Side-chain preferences of a nanobody designed against ribonuclease VapC

The target is ribonuclease VapC from Gammaproteobacteria: MFYIDTSFIAPLFINEATSDKVAAALALIPPEQLALSLWTKTEFYSLTARRVRMRELEPHMAKQLLIAFEQLLKESCRLLVPGASDFHLAAQFIQDFESGLRAGDALHLAIMQNHACETLFTLDKGMAEAAKKLGLLVST

The starting binder is a 113-residue nanobody (VHH): DVQLVESGGGLVQPGGSLRLSCAASESIFRLAMLAWYRQGPGEQRELVAVIIMETVTDYADSVKGRFTISRDNAKNMVYLLMSNLRPEDTAVYYCNRYQGEPWGQGTQVTVSS

In silico complex, binder last:
């Protein structure tokens, strides 16, 4: 399975310079091989709320976008549910103090590893480097 | 980059119907938010309709109930079915990603009064 973090999925919904690249990459992967997590959901909601507060996204459109995102989570990917072991492993990753991992990034990597996802899709360079140190495959 | 090219415009009588087409140069399967915009004479470009994924749609108040946006990911097409057309619908219509750039040349729709 391919684990998709928030930085890689967001340009699919919110127009950015990377949107075409992300769309092309994800079009090649069957939905049953795509994995997102409840942590991805939380971060996506946070991102959309921030864009509304910054007046970059109209509130009505944000509601429609979140409805569509929920349908993606329900119908078009495998939704991973984090447990206590994921939070414990994330804390262990952060104890490598030279990694520079933020809590959210560490949680993504922990979920990915504990749920046997083989490849990480991320646009976050820090998460990508940390994943490589853990022996995980990274695709961009 | 995905290129989106509009077609299907023309001259129609009030109350008539027209279907606009938008052809993509690459697969649009994973582009979540696709939209139609229009720009009337001397007016600013305005959002007309948006489709999010395959099923979530939203419309400007001025076109609700008359226009329908749809997409065909297998054919790399986005459509705008316009019915009960009015003179105020006269505009150049553009297809794009929601809040995307750059803009194509568009397709002219003229509704004679």

Residues are numbered sequentially along each chain, not by an antibody scheme. The site is mostly helical. Target residues between P11 and A27 meet the binder's CDR1 and CDR3 loops, while those between H60 and L72 mainly face CDR2. All structures and effects described here are computed predictions, untested by experiment. Each mutant is made from, and compared with, the incumbent, the best design so far.

The L31G mutant is predicted to bind more tightly than the starting design. In CDR1, L31 rests against target A23, whereas glycine only grazes target L12 and A23. Although some contacts elsewhere are lost, binder M33 gains a backbone hydrogen bond to target N15, and binder I52 and M53 reach target L65 and L12, respectively. The benefit may come from this resettling, and the mutant becomes the incumbent.

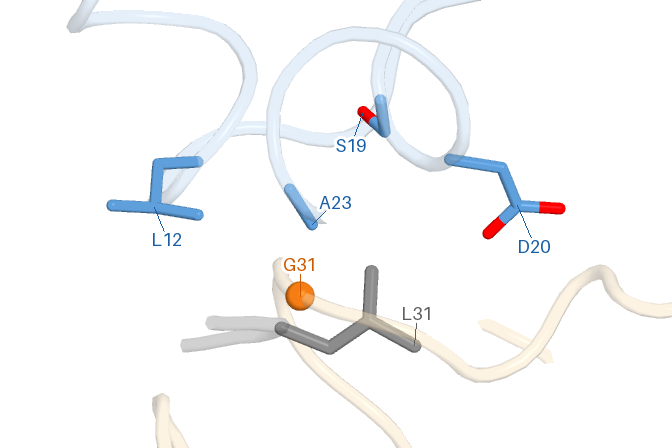
L31G beside target L12, D20 and A23, with the old side chain gray, the new one orange and target residues blue. These views use one predicted model apiece and draw its polar contacts as dashes; the text goes by what most predictions agree on, which may be fewer bonds.

V56F is predicted to weaken binding greatly. In CDR2, V56 lies against target Q64, I67 and A68. The mutant cannot be placed reliably on the target, so its contacts are unknown, but a phenyl ring may be too large for this patch of helix. Valine stays.

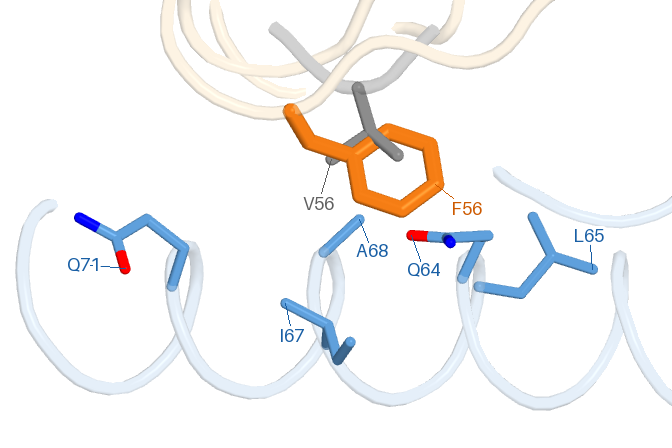
V56F with target Q64, I67 and A68.

Together, F29S/A32G are predicted to strengthen binding. Binder F29 only brushes target D20, and serine finds no stable partner. Glycine at 32 gives up alanine's packing against target N15 but keeps the main-chain hydrogen bond with target L12. These contacts do not explain the gain, and neither CDR1 change can be credited alone. Both are carried forward.

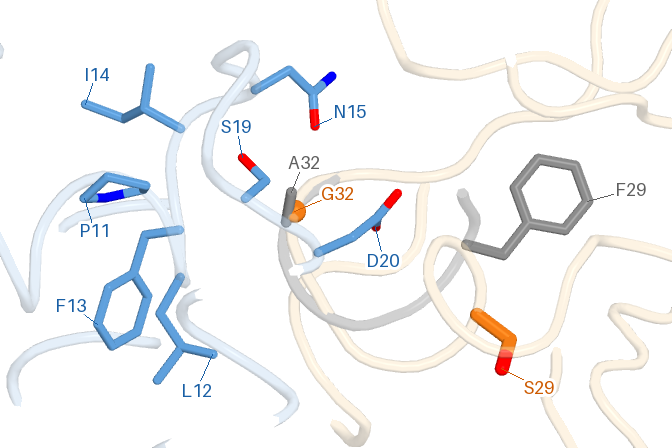
F29S/A32G with target L12, N15 and D20.

With M53G, the nanobody is predicted to bind more weakly. This CDR2 methionine covers target L12 and F13, whereas glycine makes no lasting contact, and the backbone hydrogen bonds from binder M33 and Y98 to target N15 also disappear. Uncovering the hydrophobic pair probably accounts for the cost, and M53 is retained.

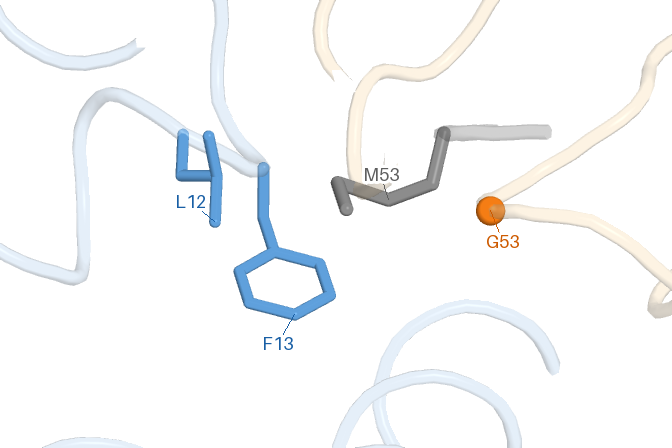
M53G with target L12 and F13.

The S27N/G31D mutant is predicted to bind more weakly than the incumbent. In CDR1, asparagine loses serine's faint contact with target D20, while aspartate, like glycine, skims target L12 and A23. Binder M33 and Y98 lose their bonds to target N15, although binder Q99 gains one. A carboxylate near target D20 may be repelled, but the two effects cannot be separated. Neither change is kept.

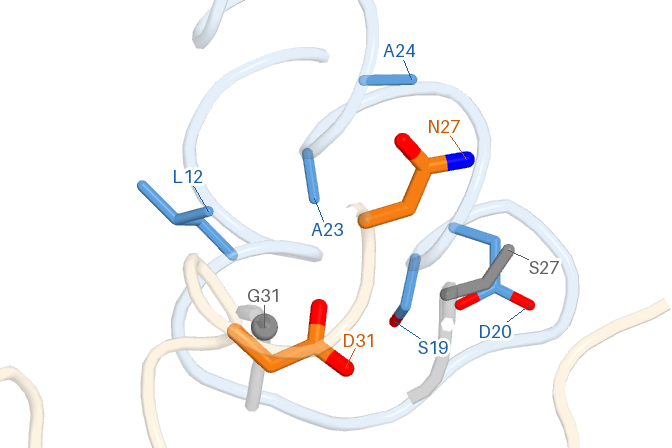
S27N/G31D with target L12, D20 and A23.

V56G/Y98K is predicted to weaken binding sharply, and is discarded. Glycine removes the side chain that meets target Q64, I67 and A68. Lysine replaces a CDR3 tyrosine that leans on target M61 and bonds through its backbone to target N15. No dependable pose emerges, and lost packing at either position could be responsible.

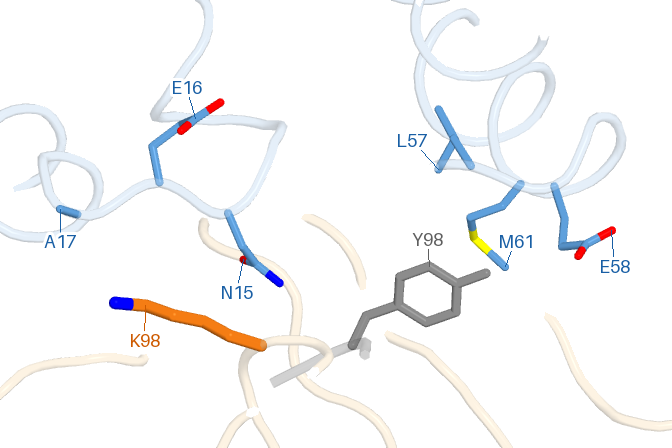
Y98K laid onto the earlier design's pose, with target N15 and M61.

For D58R, the prediction is much weaker binding. In CDR2, D58 hydrogen-bonds to target H60 and fits against target H60 and Q64. Arginine is longer, oppositely charged and unable to accept a hydrogen bond as a carboxylate does. That mismatch is a plausible cause, though the mutant's pose is too uncertain to confirm it. Aspartate remains.

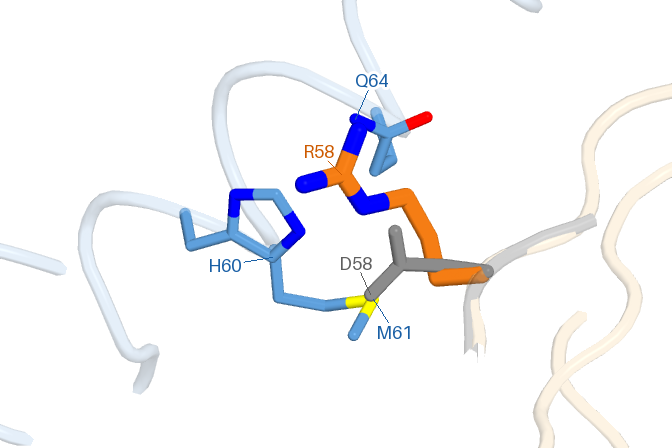
D58R laid onto the earlier design's pose, with target H60, M61 and Q64.

G32L leaves predicted binding about the same. Leucine preserves the main-chain bond with target L12 and adds packing across target L12, F13, I14 and N15. However, the contacts that binder M33, I52 and M53 gained with L31G are lost, perhaps cancelling the benefit. The incumbent keeps glycine.

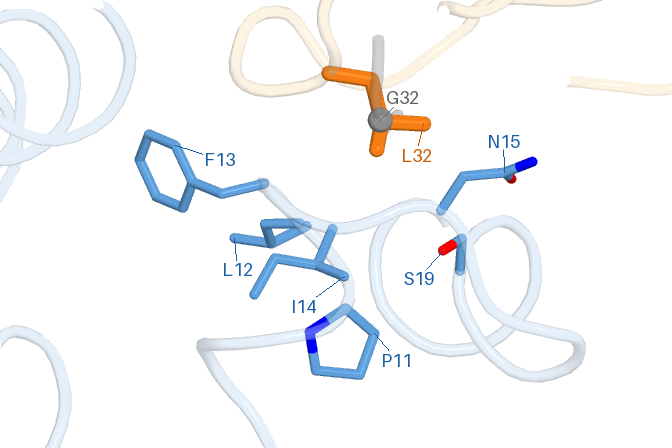
G32L with target L12, F13, I14 and N15.

The S27Y/V56L mutant is predicted to bind far more weakly and is set aside. Binder S27 scarcely reaches target D20, whereas V56 sits directly on the target helix, and neither replacement can be positioned with confidence. Given the V56F result, the longer leucine is the likelier cause, but the tyrosine may contribute.

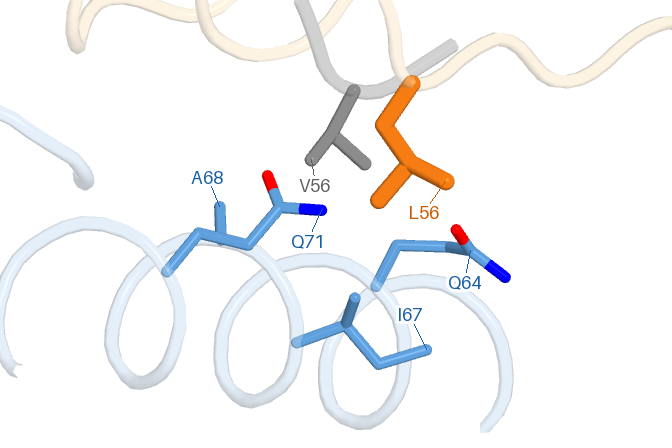
V56L with target Q64, I67 and A68.

R30F is predicted to strengthen binding. Arginine makes only glancing contact with target A23 and A27, as does phenylalanine with target D20 and A23. The difference appears in its CDR1 neighbours: S29 now lies against target A23 and A24, and the G31 backbone hydrogen-bonds to target D20. The ring may therefore help by reshaping the loop. This mutant becomes the incumbent.

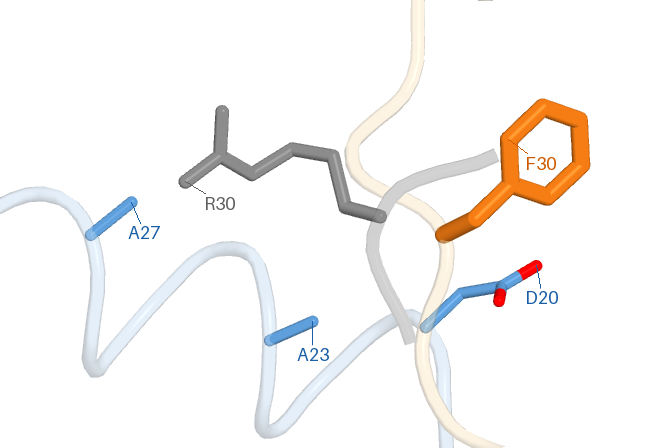
R30F with target D20, A23 and A27.

With G32A/V56I, binding is predicted to be far weaker. Alanine keeps the main-chain bond with target L12, and isoleucine meets the same target residues as valine. Elsewhere, the contacts gained with R30F vanish, while binder S29 bonds to the backbone of target L12 and binder M53 reaches target A68 and Q71. Added bulk may shift the binder, but the contacts do not explain so large a loss. Both changes are dropped.

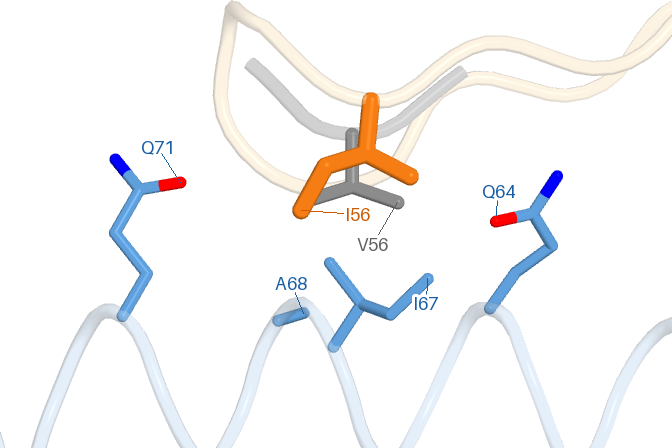
V56I with target Q64, I67 and A68.

V56Y is predicted to weaken binding severely, so valine stays. No credible pose replaces its fit against target Q64, I67 and A68. As with phenylalanine, an aromatic ring seems too bulky here.

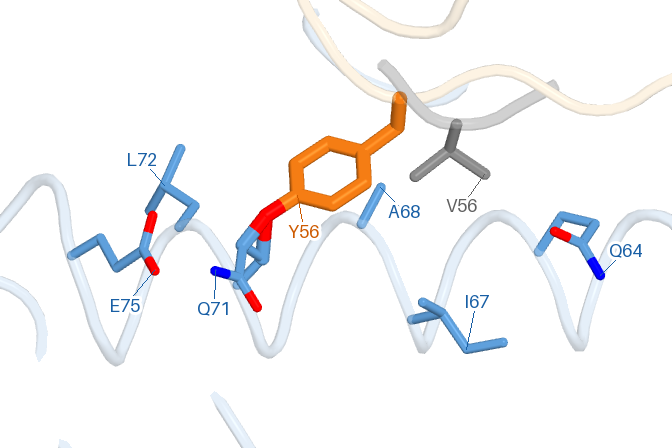
V56Y with target Q64, I67, A68 and Q71.

Predicted binding is essentially unchanged by G31I. Isoleucine just reaches target L12 and lacks glycine's backbone bond to target D20. Binder S29 loses its packing, but F30 settles against target L12 and A23, possibly compensating. Small size alone therefore seems not to explain the earlier L31G gain. The incumbent stands.

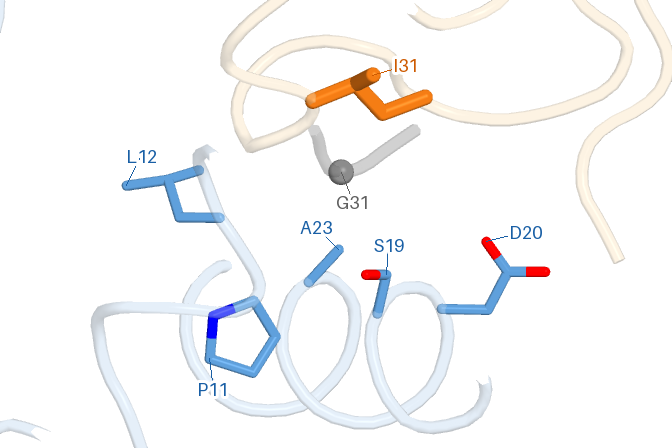
G31I with target L12, D20 and A23.

The M33F mutant is predicted to bind more weakly. In CDR1, M33 links both halves of the site, bonding through its backbone to target N15 and resting on target M61 and L65. Phenylalanine keeps that packing and adds target F13, but the bond is lost, as are those from binder G31 and T57 to target D20 and Q64. A rigid ring may displace the backbone where flexible methionine adapts, and M33 is retained.

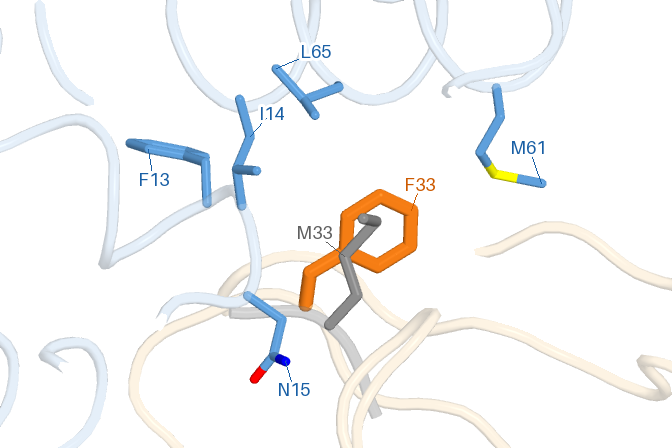
M33F with target F13, N15, M61 and L65.

Y98N is predicted to weaken binding greatly and is not adopted. Tyrosine bridges target N15 and M61, whereas the mutant has no trustworthy pose. A short, polar asparagine probably cannot replace the ring against the target methionine.

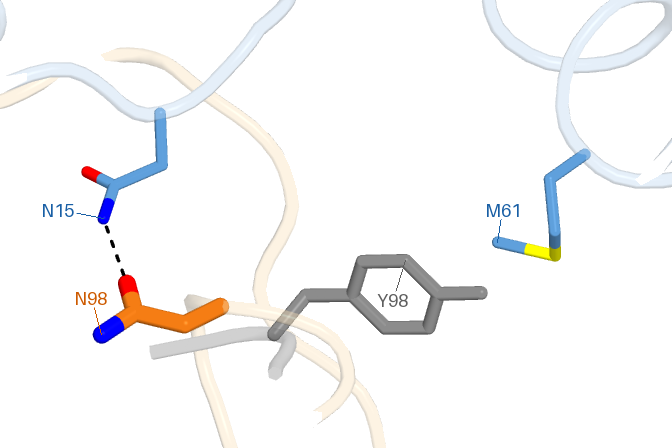
Y98N with target N15 and M61.

The best design overall carries F29S/R30F/L31G/A32G, has a confidently modelled interface, and is predicted to bind far more tightly than the start: DVQLVESGGGLVQPGGSLRLSCAASESISFGGMLAWYRQGPGEQRELVAVIIMETVTDYADSVKGRFTISRDNAKNMVYLLMSNLRPEDTAVYYCNRYQGEPWGQGTQVTVSS

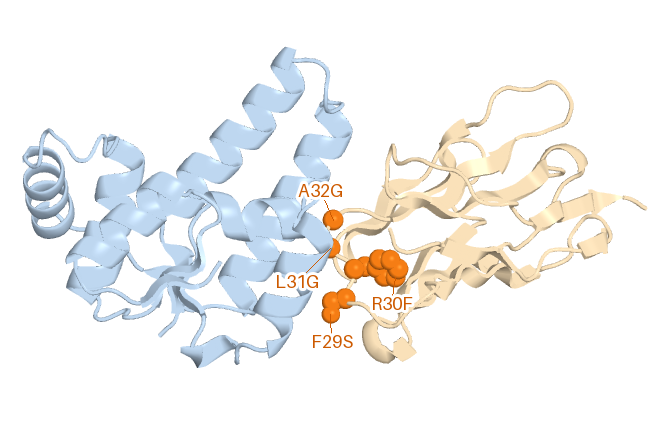
The whole final complex, with the target pale blue, the binder pale orange and the side chains of F29S/R30F/L31G/A32G as orange spheres.

The predictions favor a binder that covers this target's hydrophobic surface with closely fitted side chains: flexible M33 on target M61 and L65, I52 and compact V56 around target Q64 and A68, M53 on target L12 and F13, and aromatic Y98 on target M61. Polar contacts complete the interface, with binder D58 bonding to target H60 and backbone groups engaging target L12, N15 and D20. Binder T55 and R97 pair with target Q71 and D20, although they, like I52, are never varied.

The predicted gains arise at binder positions 29 to 32, where loop placement seems to matter more than added side-chain contact, and isoleucine at 31 or leucine at 32 is tolerated. The predictions argue against aromatic rings at 56, phenylalanine at 33, glycine at 53, arginine at 58 and asparagine at 98. Other replacements of V56, lysine at 98 and aspartate at 31 are also suspect, though seen only alongside a second change.